# Redesigning a three-helix minibinder against a bacterial thioredoxin peroxidase

The target is thioredoxin peroxidase from Pseudomonadota: MLVTIKKIAVISFFFTHSLFALQIGDIAPNFDASTSQGKFNFYNWSGENWVILFSHPADFTPVCTTELAEVAKLQPQFEKRDVKVLALSSGSVADHLEWIPHINEYKDSLINNDPLIGIIESLSENTDVRYPIIADEDLSIAMRYGMYHPKAKPNSNSLGSGVKETVRSVFIIDSNKIVQTILVYPKNIGRNFTEIVRIVDALQLSEKHKVSTPANWEMGDPVIVSNEIPTEDIKDKYDTREVNIFRNYLKLIDQPDYFEGSKKGKQRSKGGFK

The starting binder, our first parent, is: MKISKKELKEERKEFFKEVREFKRKFKDVYLTKSEREILRELLYLTSNPNLDEKQLEKAEKVYEIIKKYVEKKKEE

The predicted pose of the binder on its target:
Amino acid sequence: MLVTIKKIAVISFFFTHSLFALQIGDIAPNFDASTSQGKFNFYNWSGENWVILFSHPADFTPVCTTELAEVAKLQPQFEKRDVKVLALSSGSVADHLEWIPHINEYKDSLINNDPLIGIIESLSENTDVRYPIIADEDLSIAMRYGMYHPKAKPNSNSLGSGVKETVRSVFIIDSNKIVQTILVYPKNIGRNFTEIVRIVDALQLSEKHKVSTPANWEMGDPVIVSNEIPTEDIKDKYDTREVNIFRNYLKLIDQPDYFEGSKKGKQRSKGGFK
Amino acid sequence: MKISKKELKEERKEFFKEVREFKRKFKDVYLTKSEREILRELLYLTSNPNLDEKQLEKAEKVYEIIKKYVEKKKEE
């Protein structure tokens, strides 16, 4: 009886992992983590903020150093958007702490070589690393999030670096702990973190105003209105001058005010927004 | 110069529109990452309905600087 119960539990656990890889729309798994900033629980640490959780293969390596430096530079932009940033690799806390000054030095060199440095300084305050880096030494968090190469073997006697390395994953997680976007890159391709800011802007705008962003959208571009909203209602609902219509199903408006929601001071049917 | 909240909202919206149109005018010019980032942040900041007068003045000064850098590329 006890052996049969253990077999059922093992089969159920394996079945769940095999069939339901983490996807957009899923609840981001909770975890406890040891980090460069101490131990914490992910849900408690994130609170009601959005999160960028990203993995990197290894400390003290070229591509990873450039990436974490770019994230450090972008911290003020993420913070303005109520986004907390969280990095992860299999490196130890001690390795992360030793590496952080290298990341900051490289980030400073990027800023100093920019002819627009005075403008960047006026838009940004301090860009030294202040995001935590998780020490996922046994890859347990990476496994739950699927941040490993399919051929990686977490419990291997191999000396190869690819055995204990994460891939370059990014999870954009909203304030309700829902995974909204997943990006996965191979080891040799550095990620574009300004694209991640663009995705955050699109996601937050879409959530706020119930709009969609067209292909290649950037902040300030027109947005797509849901077909569920009658065309005659669009100008009033979004306080917009024009509706650009293509064949009844593609309706574009100027981007609404990013922070100004629907008319909150008026009593309206909640069903009218869906 | 002191302006009303209504006047400030109108100035913010007009500035957002100008930065947007500038970005569209120079869409075919290869902008550096810093130039694109500054333009995005100007648009993000000026989409805030509660932006105060000093923040808007700072954004306008930043825009005049970035405008010179970008316009230089067409003079090649």

Every structure here is a computed model, and every effect on binding is a prediction drawn from how a structure prediction model scored the interface, not a measurement.

1. The first candidate carried one change, glutamate 35 to arginine, on the binder's second helix. Glu35 had only grazed the target's Leu116. Predicted binding was essentially unchanged, so the starting design remained the parent. Arg35 formed a salt bridge with the target's Asp114 and packed against Leu116. However, the binder's Ser34 lost its hydrogen bond to that same Asp114, and Glu37 lost one to Gln77. The likely reading is that the new charge pairing was offset by the contacts given up nearby.

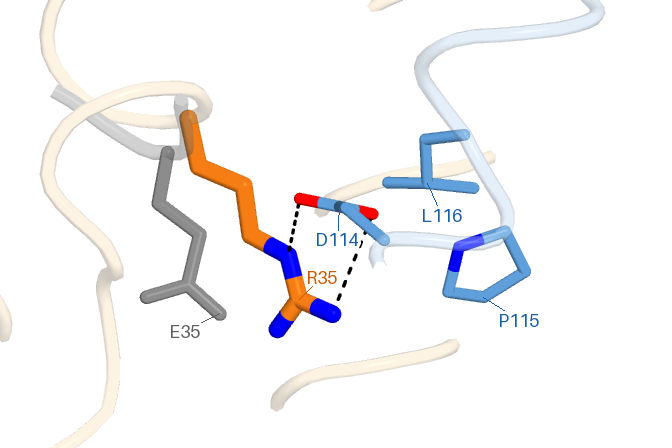
Close-up of glutamate 35 to arginine, with the old side chain in gray, the new one in orange and the target's Asp114, Pro115 and Leu116 in blue. Each close-up shows one of several predicted models, with close polar atoms joined by dashes; the text goes by what most predictions agree on, which may be fewer bonds.

2. Next came two changes together: tyrosine 44 to valine on helix 2, and tyrosine 69 to valine on helix 3. Tyr44 had hydrogen-bonded to the backbone of the target's Lys80 and packed on Lys80, Arg81, Met219, Tyr258 and Phe259. Tyr69 had hydrogen-bonded to the backbone of Pro115 and packed on Leu116. The candidate was far less likely to bind, by the model, and was dropped. The binder could no longer be placed with confidence, so there are no new contacts to interpret. Valine is smaller and cannot form a side-chain hydrogen bond, which may have hurt at both sites, but the pair cannot say which loss mattered more.

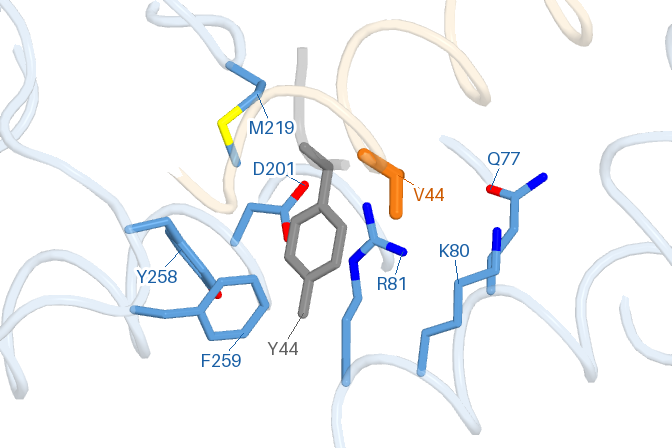
Close-up of tyrosine 44 to valine, laid onto the earlier design's pose, with the target's Lys80, Arg81, Met219, Tyr258 and Phe259 among the residues drawn.

3. The third candidate paired lysine 13 to arginine, on helix 1, with leucine 43 to phenylalanine, on helix 2. Lys13 had made only slight contact with the target's Asp239 and Asp257, while Leu43 packed on Met219. The model saw no real difference, and the parent stayed. Arg13 now formed salt bridges with Asp257 and Glu260, and Phe43 reached Gly220 as well as Met219. The binder's Arg20 lost its packing on Gly220. Extra contacts, then, did not translate into a predicted gain, and the contacts do not explain why.

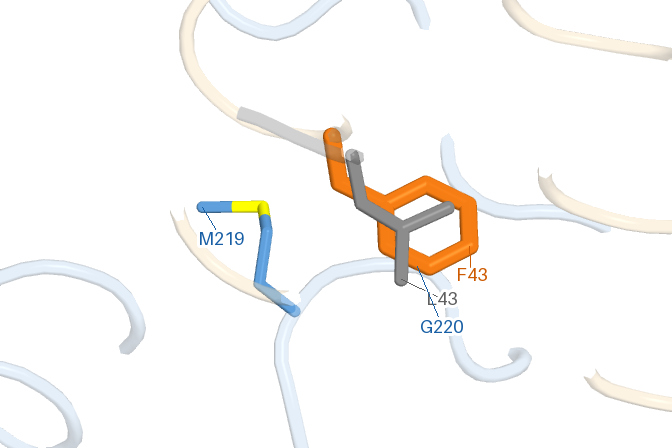
Close-up of leucine 43 to phenylalanine, with the target's Met219 and Gly220.

4. We returned to position 44 with a single change, tyrosine 44 to glutamine. The tyrosine's contacts were those described for the second candidate. This time predicted binding held level, and the parent was kept. Gln44 still packed on the target's Arg81, Met219 and Phe259, but lost the hydrogen bond to Lys80's backbone and the packing on Tyr258. Elsewhere, the binder's Arg36 gained a salt bridge with Glu218. Glutamine's longer, polar side chain probably preserved enough of the contact surface.

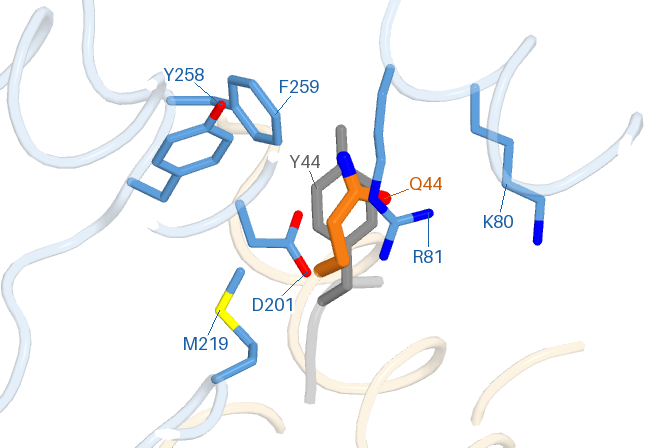
Close-up of tyrosine 44 to glutamine, with the target's Lys80, Arg81, Met219, Tyr258 and Phe259 among the residues drawn.

5. Two changes followed at the edge of the interface: arginine 24 to isoleucine on helix 1, and glutamate 35 to proline on helix 2. Arg24 had lightly touched the target's Gly220, Asp221 and Pro222; Glu35 had grazed Leu116. The modelled interface deteriorated badly, and the parent stood. No reliable placement remained, so new contacts cannot be described. Isoleucine does remove a positive charge near the acidic Asp221, a possible factor, but the two changes were never separated.

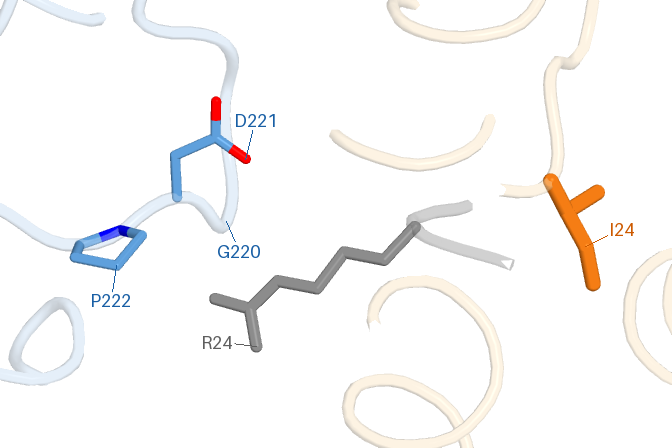
Close-up of arginine 24 to isoleucine, laid onto the earlier design's pose, with the target's Gly220, Asp221 and Pro222.

6. Helix 3 was tested alone with tyrosine 69 to serine. In the parent, Tyr69 hydrogen-bonded to the backbone of the target's Pro115 and packed on Leu116. Predicted binding did not move, and the parent was retained. Ser69, much smaller, had no steady contact with the target, while the binder's Val62 picked up packing on Leu123. The neighbouring helix 3 contacts may have been enough to cover the loss.

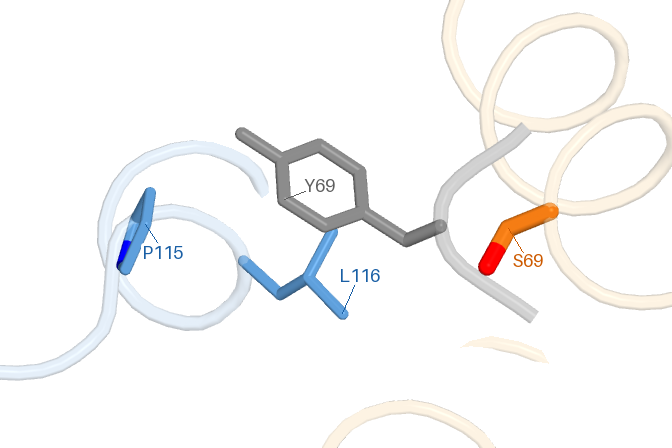
Close-up of tyrosine 69 to serine, with the target's Pro115 and Leu116.

7. The next pair involved two arginines: arginine 20 to lysine on helix 1, and arginine 40 to leucine on helix 2. Arg20 packed on the target's Gly220 and Asp254 and formed a salt bridge with Asp254. Arg40 hydrogen-bonded to Gln77 and packed on Val197 and Met219, despite sitting near the like-charged Arg81. The result was a large predicted loss, and the candidate was set aside. Again, no confident placement survived. Leucine cannot replace Arg40's hydrogen bond, which may have contributed, though the pair leaves the blame unassigned.

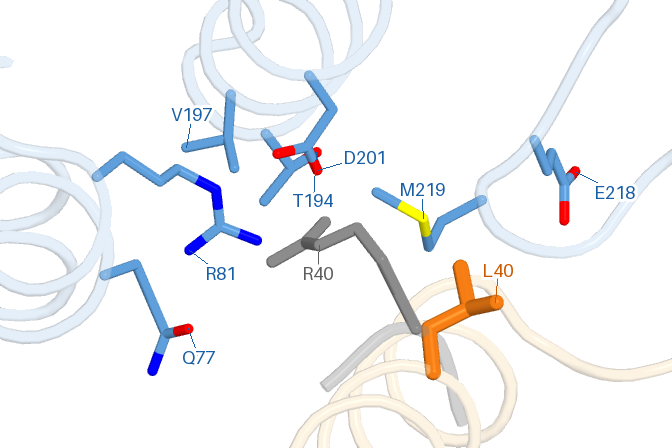
Close-up of arginine 40 to leucine, with the target's Gln77, Arg81, Val197 and Met219 among the residues drawn.

8. Lysine 33 to glutamine was a single change on helix 2. Lys33 had formed a salt bridge with the target's Glu70. By the model, this candidate was more likely to bind, and it became the new parent. Gln33 gave up the salt bridge and packed on Thr194 instead. The binder's Glu37 also shifted, exchanging its hydrogen bond with Gln77 for one with Thr194. Uncharged, polar glutamine probably suits a neighbour such as threonine better than lysine does.

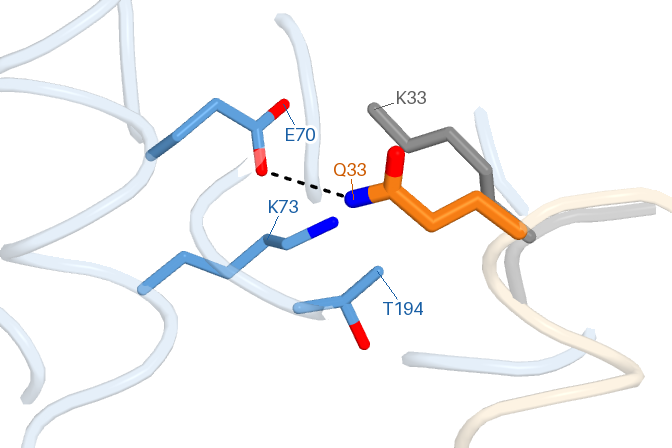
Close-up of lysine 33 to glutamine, with the target's Glu70, Lys73 and Thr194.

9. On this new parent, alanine 59 was changed to arginine. Ala59 sits on helix 3 and had no steady contact with the target. Predicted binding was reduced, so the change was not kept. Arg59 found no steady contact either. The binder's Ser47 gained packing on Phe259, while Arg40 lost a hydrogen bond to Thr194. These small shifts do not clearly account for the drop.

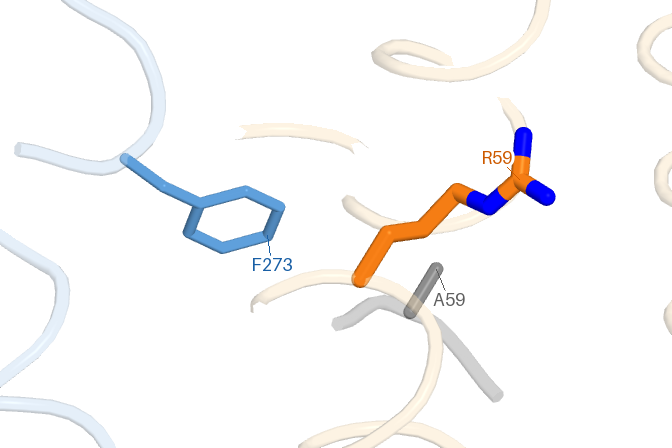
Close-up of alanine 59 to arginine, with the target's Phe273.

10. Arginine 12 to histidine, on helix 1, was combined with isoleucine 38 to methionine, on helix 2. Arg12 had held a salt bridge with the target's Asp257; Ile38 packed on Leu116 and Ile120. The modelled interface weakened, and the parent was unchanged. His12 had no steady contact, whereas Met38 packed on the same two residues as before. The binder's Arg20 also lost its salt bridge with Asp254. Fewer charge pairings with the target's acidic residues may be part of the story, but the two changes were not tested apart.

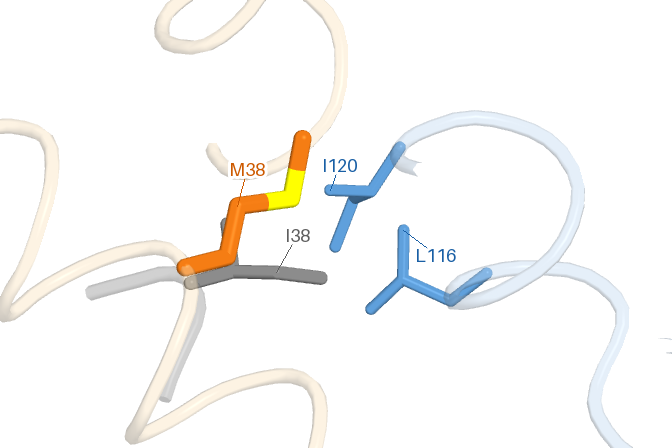
Close-up of isoleucine 38 to methionine, with the target's Leu116 and Ile120.

11. Asparagine 48 to glutamine, in the loop after helix 2, was tried with alanine 59 to leucine on helix 3. Asn48 packed on the target's Phe259, and Ala59 still touched nothing steadily. The candidate scored level with the parent, which stayed in place. Gln48 only brushed Tyr258, and Leu59 only brushed Leu123. The binder's Arg12 traded its salt bridge with Asp257 for packing on Phe259, where Lys13 also packed. Those gains may have balanced the losses.

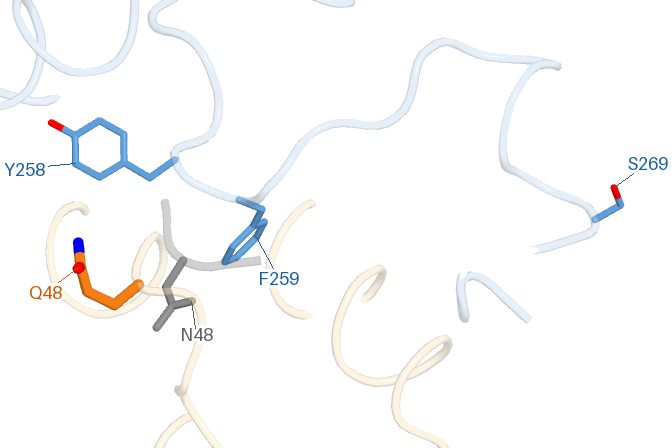
Close-up of asparagine 48 to glutamine, with the target's Tyr258, Phe259 and Ser269.

12. Arginine 20 to histidine put helix 1 to a single-change test. Arg20 packed on the target's Gly220 and formed a salt bridge with Asp254. Predicted binding was unchanged, and the parent was not replaced. His20 lost the salt bridge but kept the packing and added a hydrogen bond to Gly220's backbone. That polar contact plausibly compensated for the missing one.

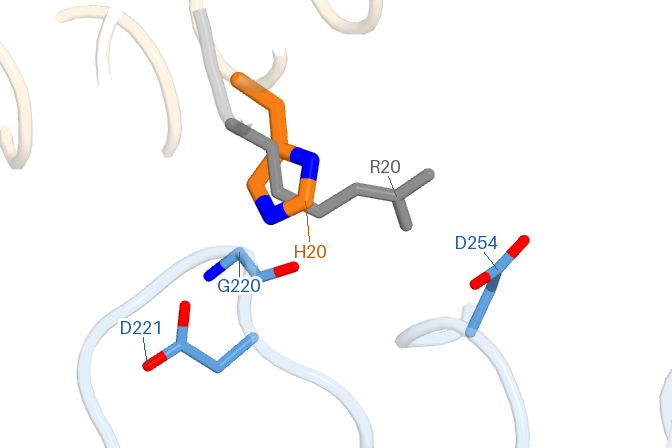
Close-up of arginine 20 to histidine, with the target's Gly220, Asp221 and Asp254.

13. Leucine 43 to phenylalanine returned, now with serine 47 to asparagine, also on helix 2. Leu43 packed on the target's Met219. Ser47 packed on Tyr258 and shared a backbone-to-backbone hydrogen bond with it. The model predicted a large loss, and the parent remained. Phe43 packed on Met219 and Gly220, as it had before. Asn47 packed on Asp257 and Tyr258, with its side chain hydrogen-bonding to Tyr258's backbone. Because Phe43 had been tolerated in an earlier pairing, suspicion falls on the bulkier asparagine, but that is not proof.

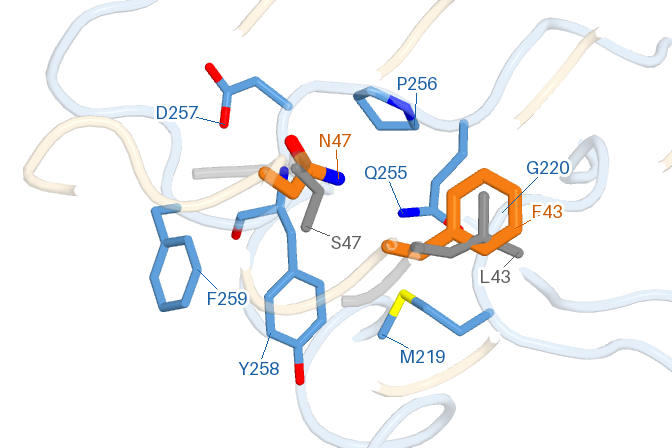
Close-up of leucine 43 to phenylalanine and serine 47 to asparagine, with the target's Met219, Gly220, Asp257 and Tyr258 among the residues drawn.

14. Phenylalanine 16 to glycine, on helix 1, was joined to arginine 40 to glutamate, on helix 2. Phe16 had lightly touched the target's Gly220 and Gln255. Arg40 hydrogen-bonded to Gln77 and Thr194 and packed on Val197 and Met219. The candidate was much less likely to bind, by the model, and went no further. Gly16 made no steady contact. Glu40 kept only the packing on Met219 and sat close to Glu218, whose matching negative charge probably made it unwelcome. The glycine's share in the loss is unknown.

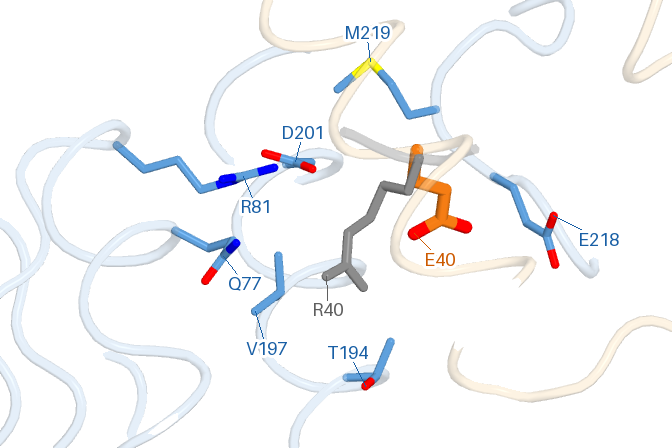
Close-up of arginine 40 to glutamate, with the target's Gln77, Thr194, Val197, Glu218 and Met219 among the residues drawn.

15. Two acidic changes on helix 2 came next: glutamate 37 to aspartate and leucine 45 to aspartate. Glu37 hydrogen-bonded to and packed on the target's Thr194, while Leu45 had no steady target contact. The modelled interface improved, and this candidate became the parent. The shorter Asp37 barely reached Thr194, but Asp45 formed a salt bridge with Lys80. That pairing of opposite charges is the likelier source of the gain, although the changes arrived together.

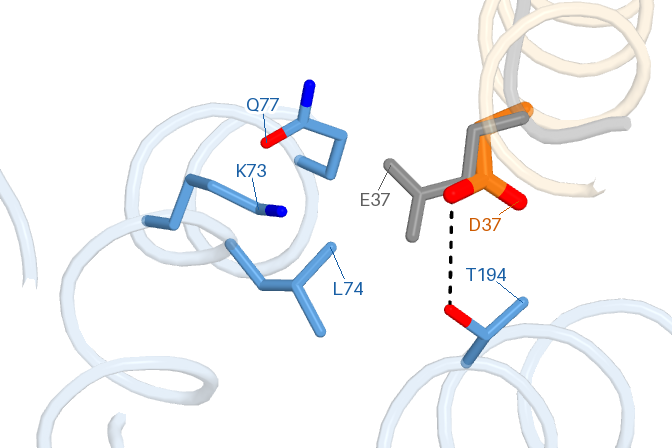
Close-up of glutamate 37 to aspartate, with the target's Lys73, Leu74, Gln77 and Thr194.

16. Lysine 23 to arginine, on helix 1, was coupled with tyrosine 30 to asparagine, in the loop before helix 2. Lys23 had a salt bridge with the target's Glu218 and a hydrogen bond to Met219's backbone; Tyr30 had no steady contact. Predicted binding was improved again, and both changes were carried forward. Arg23 kept those contacts and added a salt bridge with Asp221. Asn30 still touched nothing steadily. The extra charge pairing may explain the gain, though a contribution from Asn30 cannot be excluded.

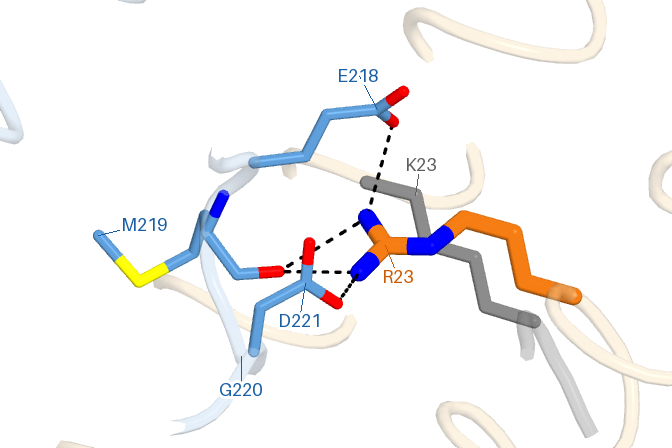
Close-up of lysine 23 to arginine, with the target's Glu218, Met219, Gly220 and Asp221.

That last candidate was the best overall, and the model judged it far more likely to bind than the starting design. It differs by five changes: arginine 23, asparagine 30, glutamine 33, aspartate 37 and aspartate 45.

The final binder is: MKISKKELKEERKEFFKEVREFRRKFKDVNLTQSERDILRELLYDTSNPNLDEKQLEKAEKVYEIIKKYVEKKKEE

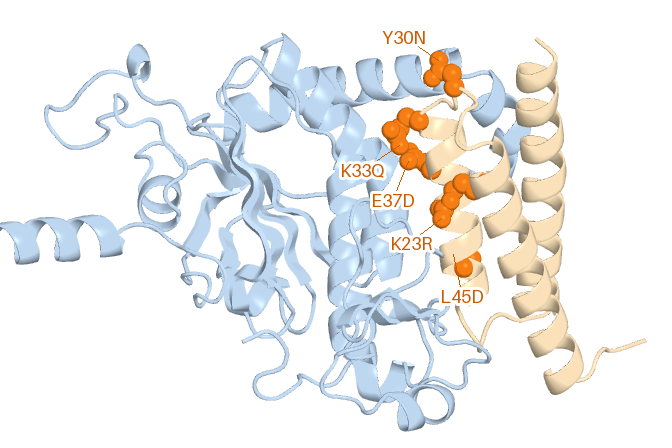
The whole final complex, with the target in pale blue, the binder in pale orange and the side chains that differ from the start as orange spheres.

So what does this target want from a binder? The predictions favor matching its charges. On helix 1, positive side chains at 12, 20 and 23 face the acidic Asp257, Asp254, and Glu218 with Asp221. Arginine at 23 looks best, while position 20 also tolerated histidine. On helix 2, acids at 41 and 45 suit the basic Lys80 and Arg81, and polar glutamine at 33 suits Thr194. Arginine at 40 looks worth keeping: both candidates that replaced it fell sharply, though each carried a second change. Greasy residues at 38, 62, 65 and 66 cover Leu116, Ile119 and Ile120, and a broad side chain at 44 covers the patch from Lys80 to Phe259. Tyrosines 44 and 69 each tolerated one single replacement, but changing both to valine is best avoided. The predictions also advise against arginine at 59, and caution against asparagine at 47 and the pairing of isoleucine 24 with proline 35, whose separate effects remain unknown.